Design review of a nanobody against a PadR family transcriptional regulator

The starting design is a 125-residue nanobody that sits across the helices and strands of a PadR family transcriptional regulator from Erysipelotrichales. The target sequence may represent a single domain. All structures and binding outcomes here come from a predictive model, not from experiment.

Target: MKKTISGNDLIMIFLYLLKQKEMYGYELTKMIKEKTNNTFTIKMSTLYPSLRKLIDAGYVKTRSVVVDNKTRVYYSLEKEGELYLNELIEQYLIKRDLIDSLIFDNNDQGEKTNER

Starting nanobody: QVQLQESGGGLVQPGGSLRLSCAASGFTSSIINWGWFRQAPGKEREFVAASSWVAGVTNYADSVKGRFTISTDNAKNTVYLQMNSLNSGDTAVYYCAAVTLEDVPEEYDFSPKYWGQGTQVTVSS

A model of the two together, with the target as the first chain:
């Protein structure tokens, strides 16, 4: 099965995970990899432009530290980012139900006359 | 073929100022993080300043906060270090460093992979 997630679905995942805790970039990619049993890996070259857009939109905030002559940036969800996450989840559920209705319509209509 | 080239070093009196520049050429991936490091004789190379495109923030070593300012001109693929109120502890070879979007380190936003040749800054009375 092709493991491709992009667009608003990917943004929804990032915001959801950042709602759980403040994380630095690698930590976020590691969590996604682990939660998908190593079947989905996000490159930093995909993650960083997405985070920059979320920061510019006011959905994500940052805190940076210097450790051993290197820098680390932690990302966390802003309140407006929580609101946007809720919107993305709602739109995802609508999209899912719409698609299911179109590709399973004949079977679901027969069953729905008895279920709802 | 990728190259970072520093300029602007020299001799300056205590309390003086210098502006360092570093221009990048030959890079095929966008540079997203820039930094300045320095190495005094007999000492390890130490962090001076960094600029992170993703976070839109700058970081400074405690020893230079308030005196040094890092800035970038992405259209010219160039980073600058404005150094004010220089003292003898600032005498060092200053190195420009960069991280590209393709080469971002896993553990740190700025752990540089590409280095310049260095430019000497000497602060003496």
């Amino acid at each position: 099965m092709k493991k491709t997630i992009s667009g608003n679905d990917l943004i929804m995942i990032f915001l959801y995970l950042l709602k759980q805790k403040e994380m630095y970039g690698y930590e976020l990619t590691k969590m996604i990899k682990e939660k998908t049993n190593n079947t989905f890996t996000i490159k930093m070259s995909t993650l960083y432009p997405s985070l920059r857009k979320l920061i510019d939109a006011g959905y994500v905030k940052t805190r940076s530290v210097v450790v051993d002559n290197k820098t680390r940036v932690y990302y966390s969800l802003e309140k407006e980012g929580e609101l946007y996450l809720n919107e993305l989840i709602e739109q995802y559920l609508i999209k899912r139900d719409l698609i299911d209705s179109l590709i399973f319509d004949n079977n679901d209509q027969g069953e729905k006359t008895n279920e709802r | 073929q990728v190259q970072l080239q520093e300029s602007g070093g020299g001799l300056v009196q205590p309390g003086g100022s210098l502006r360092l520049s570093c221009a990048a050429s030959g890079f095929t991936s966008s540079i997203i993080n820039w930094g300045w490091f320095r190495q005094a004789p007999g000492k390890e190379r130490e962090f001076v300043a960094a600029s992170s495109w993703v976070a839109g923030v700058t970081n400074y070593a405690d020893s230079v906060k308030g005196r040094f300012t890092i800035s970038t001109d992405n259209a010219k693929n160039t980073v600058y270090l404005q150094m004010n109120s220089l003292n003898s502890g600032d005498t060092a070879v200053y190195y420009c460093a960069a991280v590209t979007l393709e080469d971002v380190p896993e553990e740190y936003d700025f752990s540089p992979k590409y280095w310049g040749q260095g430019t000497q800054v000497t602060v003496s009375s």

Numbering runs sequentially along each chain and follows no antibody scheme. The binder's Ile32, Val54, Leu101 and Val104 gather around Tyr48 on a target helix. CDR3 also runs along a target strand, where the binder's Asp109 and Phe110 form backbone hydrogen bonds with Thr71. Each variant is compared with the reference, the best design so far, which is initially the starting design.

Variant 1. If we introduce A55Y+E106P, the prediction is much looser binding. In the reference, Ala55 of CDR2 rests against the target's Thr62 and Val73, and Glu106 of CDR3 lies on the target's Tyr26. The variant has no reliable pose. Either the bulky ring or the rigid proline could be responsible, and neither is kept.

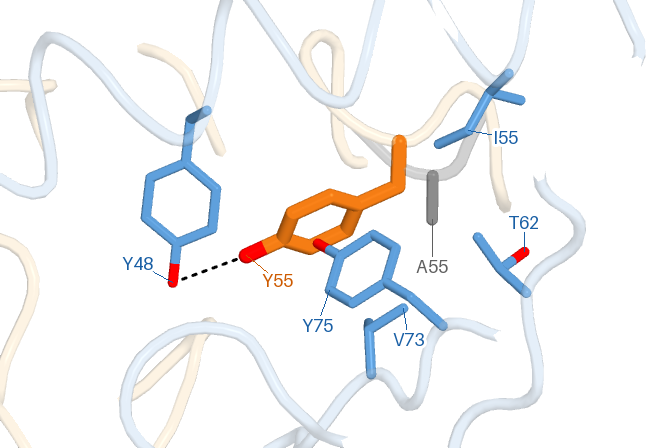
A55Y beside target Tyr48, Ile55, Thr62, Val73 and Tyr75, with the old side chain gray, the new one orange and target residues blue. Each close-up shows one of several predicted models, with close polar atoms joined by dashes; a bond that most other predictions lack is treated as absent in the text.

Variant 2. The thing to know about L101Y+S111Q is that it is predicted to weaken the interaction. In CDR3, Leu101 lies against the target's Ser45, Tyr48 and Pro49, while Ser111 touches the target's Lys70. Both replacements are larger and may crowd their sites, but the pose is too uncertain to tell. The reference stands.

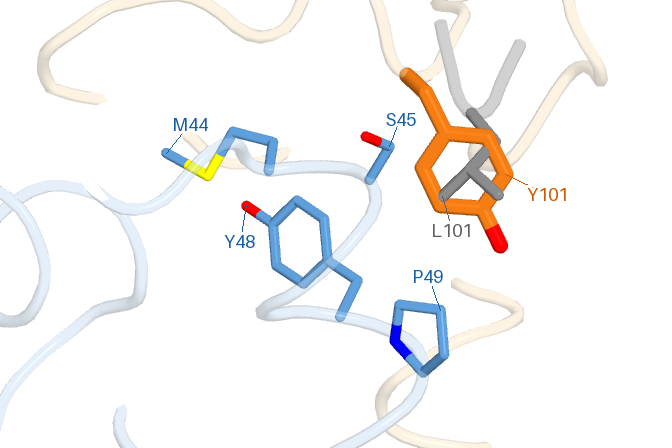
L101Y with target Met44, Ser45, Tyr48 and Pro49.

Variant 3. After A55Y alone, the predicted affinity is far lower, and again no dependable pose emerges. This swap is enough to account for variant 1. The space beside the target's Thr62 and Val73 probably suits a methyl group much better than a phenol ring, so Ala55 stays.

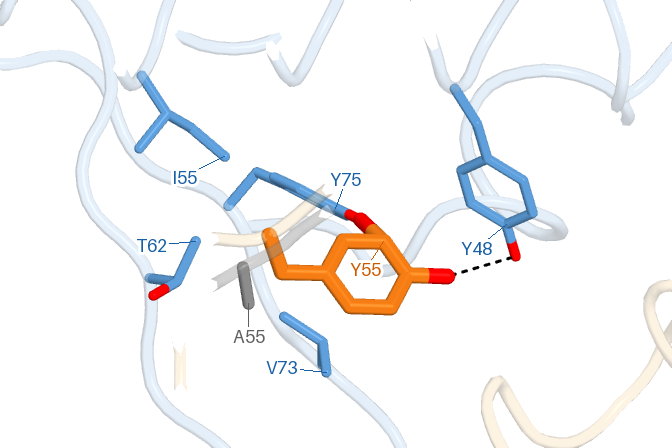
A55Y among target Tyr48, Ile55, Thr62, Val73 and Tyr75.

Variant 4. The binder bearing E106P is expected to engage the target about as tightly as the reference does. Proline lies against the target's Tyr26 just as glutamate does, suggesting that this contact needs no negative charge. With nothing gained, the reference is unchanged.

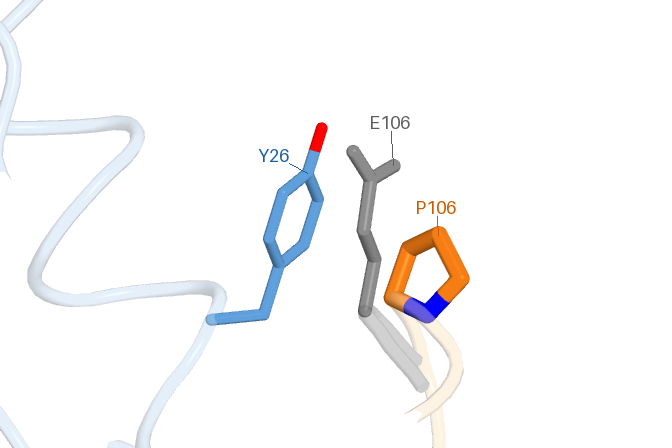
E106P next to target Tyr26.

Variant 5. In silico, the affinity of A55Y+Y108D falls far below the reference's. Besides enlarging binder position 55, it removes a CDR3 ring that lies along the target's Lys70, Thr71 and Arg72. No convincing pose results. A55Y causes a large loss unaided, so the aspartate's effect cannot be read, and both are dropped.

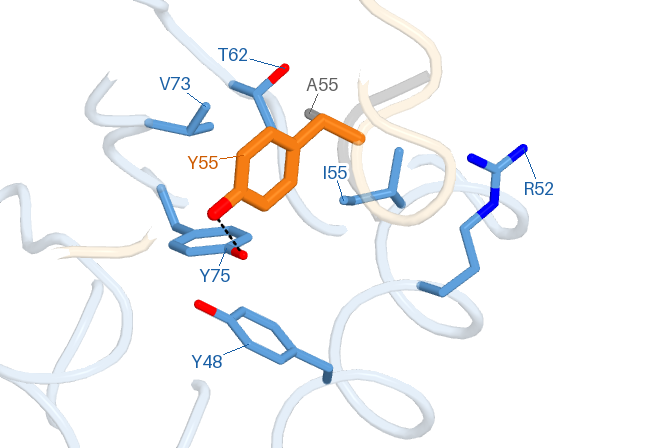
A55Y with target Tyr48, Arg52, Ile55, Thr62, Val73 and Tyr75.

Variant 6. The predicted effect of L101E on affinity is detrimental, and the pose is uncertain. The binder's leucine covers a largely nonpolar patch at the target's Tyr48 and Pro49, where a carboxylate would probably lose water without finding a countercharge. Together with variant 2, this suggests a preference for a medium-sized aliphatic side chain. Leu101 stays.

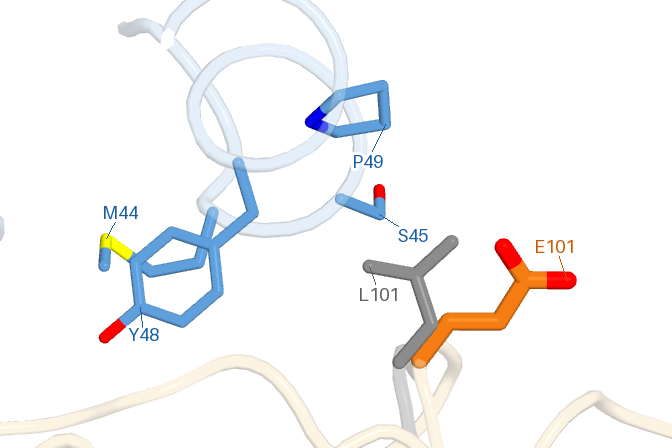
L101E, laid onto the earlier design's pose, with target Met44, Ser45, Tyr48 and Pro49.

Variant 7. With I32V+V54I, we expect looser binding. Ile32 in CDR1 and Val54 in CDR2 both touch the target's Tyr48, and Val54 also reaches the target's Tyr75. One position loses a carbon and the other gains one, so shape may matter here as well as hydrophobicity. The model finds no trustworthy pose, the two effects cannot be separated, and neither swap is kept.

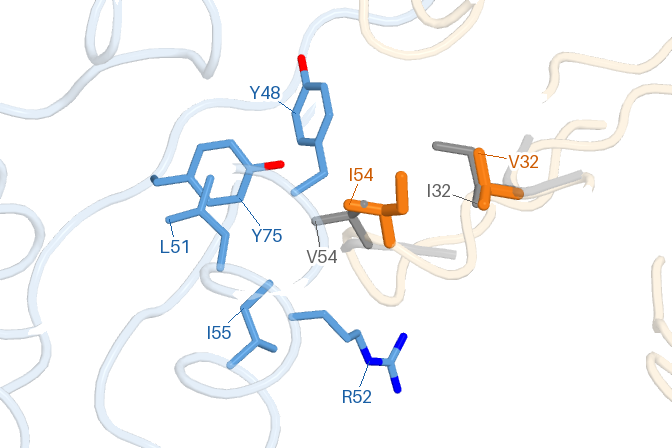
V54I and I32V with target Tyr48, Leu51, Arg52, Ile55 and Tyr75.

Variant 8. S52I+E106P is predicted to strengthen the interaction. In CDR2, Ser52 only grazes the target's Val73, whereas isoleucine settles against the target's Thr71. Pro106 keeps the contact with target Tyr26. The binder's Trp53 and Asp109 gain packing on target Tyr48, while its Phe47 and Asn59 leave Thr71 and its Leu101 leaves Pro49. Since E106P alone is neutral, the gain probably comes from the isoleucine's added nonpolar surface, perhaps with help from the proline. This becomes the reference.

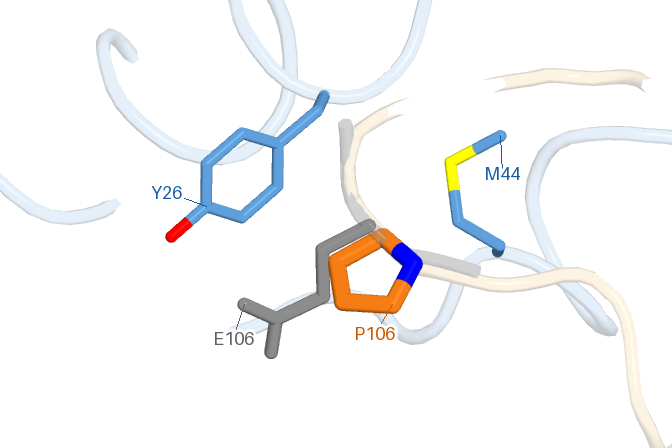
E106P with target Tyr26 and Met44.

Variant 9. After G56A+P105I, the computed affinity is higher. Position 56 in CDR2 hardly reaches the target's Arg52 before or after, and the same holds for position 105 in CDR3 and the target's Met44. The changes appear nearby: the binder's Asn33 gains a hydrogen bond to target Tyr48, and its Pro106 now meets Met44. The loops may be seated better, though neither swap can be credited separately. Both are carried forward.

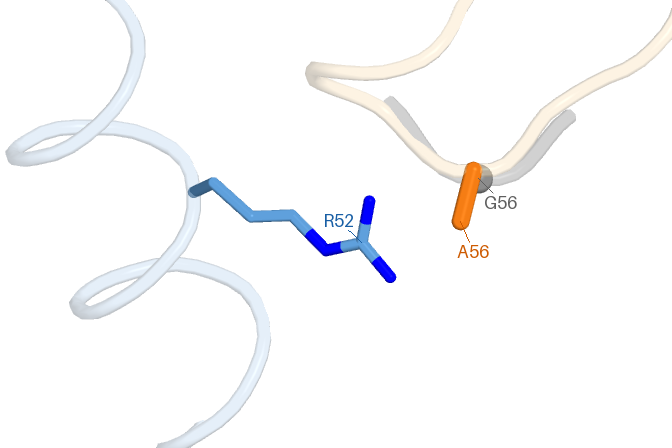
G56A near target Arg52.

Variant 10. The binder bearing N59Q+V104A is modelled as engaging the target less tightly than the reference. In CDR2, Gln59 preserves the asparagine's hydrogen bond to target Ser64 and adds packing on Ser64 and Val66. In CDR3, Ala104 scarcely reaches the target's Met44 and Tyr48, which valine covers. The binder also loses the Asn33 hydrogen bond and Val54's contacts with target Leu51 and Tyr75. Thinner packing on the helix is a plausible cause, although V104A is not tested alone. Both are dropped.

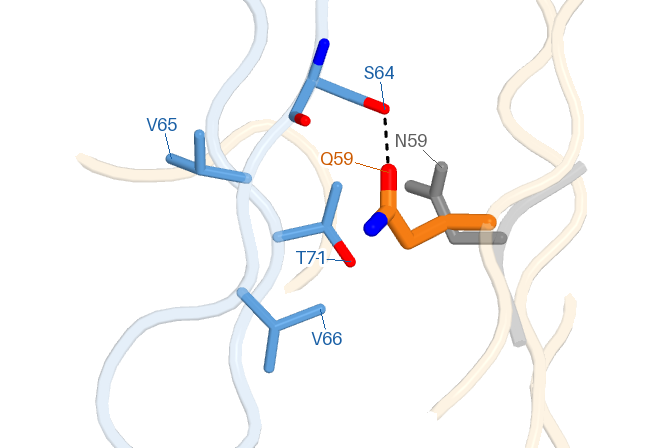
N59Q with target Ser64, Val65, Val66 and Thr71.

Variant 11. In silico, the affinity of I32F+D109N declines relative to the reference. The binder's Phe32 still touches target Tyr48. Its Asn109 retains hydrogen bonds to target Tyr75 and the backbone of Thr71 and Val73, but loses the aspartate's hydrogen bond and packing with Tyr48. The binder's Asn33 loses its bond to Tyr48 too, and new packing on target Met44 and Thr71 does not compensate. A carboxylate may hold two tyrosine hydroxyls better than an amide does, or the larger Phe32 may disturb the site. The reference stands.

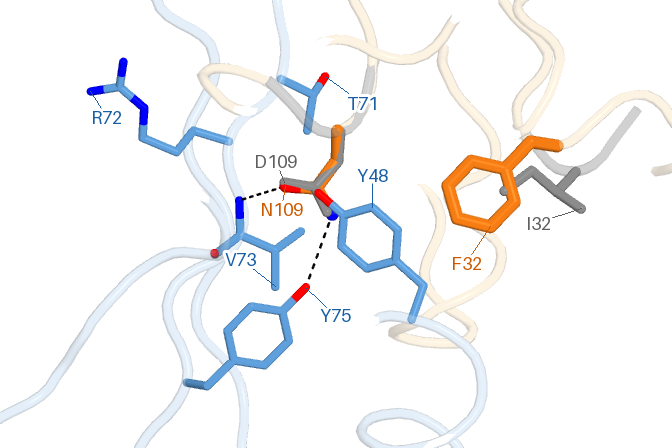
D109N and I32F with target Tyr48, Thr71, Arg72, Val73 and Tyr75.

Variant 12. The expected effect of V57S on affinity is beneficial. Both valine and serine at this CDR2 position only brush the target's Ser64, and the binder's Asn59 actually loses its hydrogen bond to that residue. The contacts do not explain the gain, though a small polar group may suit the edge of the interface. This becomes the reference.

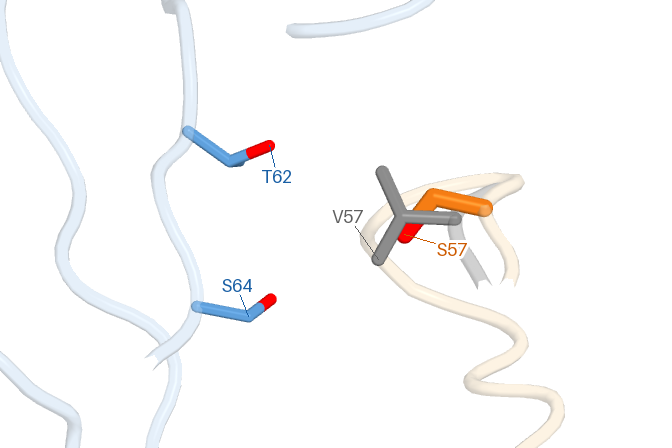
V57S near target Thr62 and Ser64.

Variant 13. If we introduce A55Y into this reference, the model gives much looser binding. This time there is a pose to inspect: the ring lies along the target's Thr62, Arg63 and Ser64, giving up alanine's contact with Val73. The binder's Val54 picks up Val73, and its Asn59 bonds to Ser64 again. The ring seems unable to fit where the methyl group sits, and Ala55 stays.

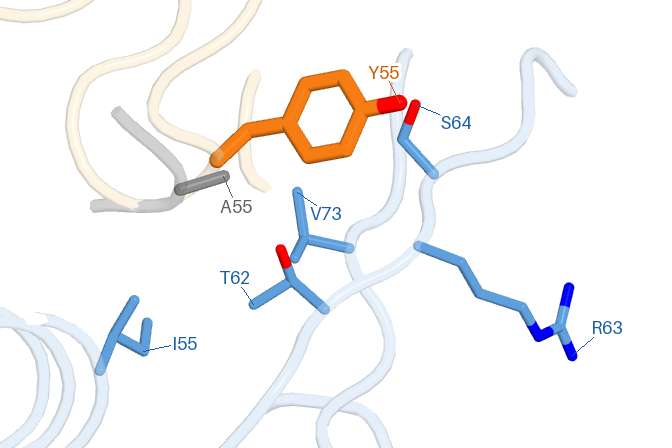
A55Y with target Ile55, Thr62, Arg63, Ser64 and Val73.

Variant 14. A55Y+Y108D is predicted to weaken the interaction greatly, leaving no credible pose. In this reference, the binder's Tyr108 lies against target Lys70 and Arg72 and hydrogen-bonds to Arg72. Aspartate could pair with those basic residues but would lack the ring's broad surface. The large penalty of A55Y again masks its effect, and both are dropped.

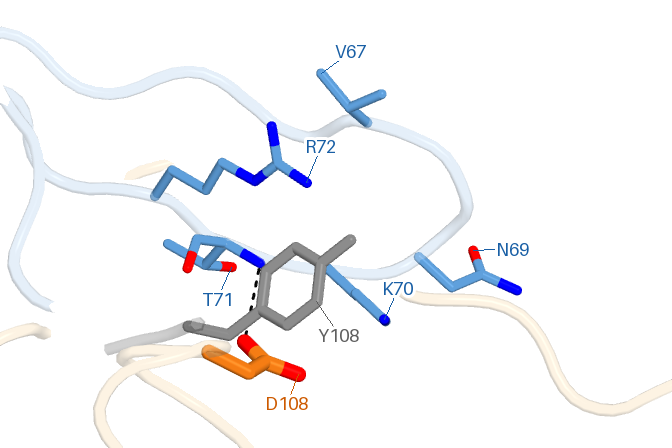
Y108D with target Val67, Asn69, Lys70, Thr71 and Arg72.

Variant 15. After W34M+A55Y, the predicted affinity is lower. Position 34 in CDR1 makes no lasting target contact with either side chain. The binder's Tyr55 now sits among the target's Tyr48, Leu51, Arg52, Ile55, Val73 and Tyr75, hydrogen-bonding to Tyr75. The binder gains hydrogen bonds through Val54 and Asn59, but its Asn33 and Trp53 lose Tyr48 and its Phe37 loses target Asn69. The decline is milder than in variant 13, so Met34 may indirectly help accommodate the ring, apparently at the expense of neighboring contacts. Neither swap is kept.

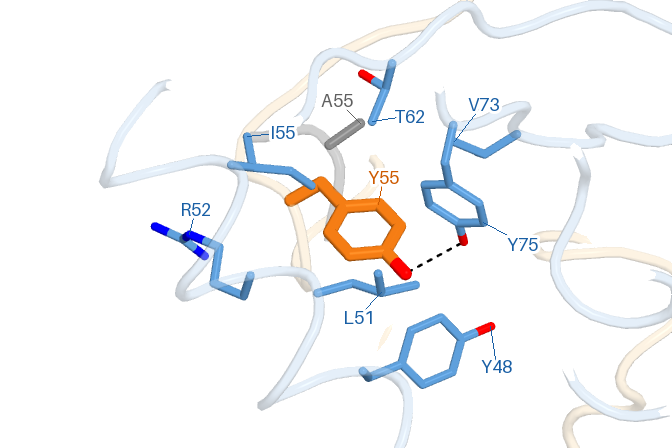
A55Y with target Tyr48, Leu51, Arg52, Ile55, Thr62, Val73 and Tyr75.

The best design is variant 12, which carries S52I+G56A+V57S+P105I+E106P. It is predicted to bind far better than the starting design, with a confidently modelled interface.

Final nanobody: QVQLQESGGGLVQPGGSLRLSCAASGFTSSIINWGWFRQAPGKEREFVAASIWVAASTNYADSVKGRFTISTDNAKNTVYLQMNSLNSGDTAVYYCAAVTLEDVIPEYDFSPKYWGQGTQVTVSS

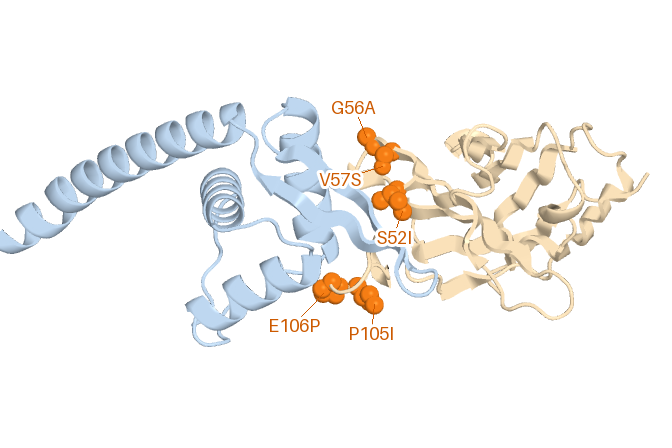
The final complex, with the target pale blue, the binder pale orange and the side chains that differ from the start as orange spheres.

The predictions favor a binder that encloses the target's Tyr48, with aliphatic packing from Ile32, Val54, Leu101 and Val104, the ring of Trp53, and hydrogen bonds from Asn33 and Asp109. The binder's Asp109 also ties this site to the target's Tyr75 and Val73, and joins Phe110 in backbone pairing with target Thr71. Along the target's strands, the favored design has a branched nonpolar residue at binder position 52 and a small one at 55. It keeps Tyr108 against target Lys70 and Arg72, though that ring's value is not isolated. At the margins, it has Ala56 paired with Ile105, serine at 57 and proline at 106.

The clearest things to avoid are tyrosine at binder position 55 and a negative charge at 101. Resizing the side chains around target Tyr48 or neutralizing the binder's Asp109 also looks unfavorable, although that evidence comes only from paired swaps.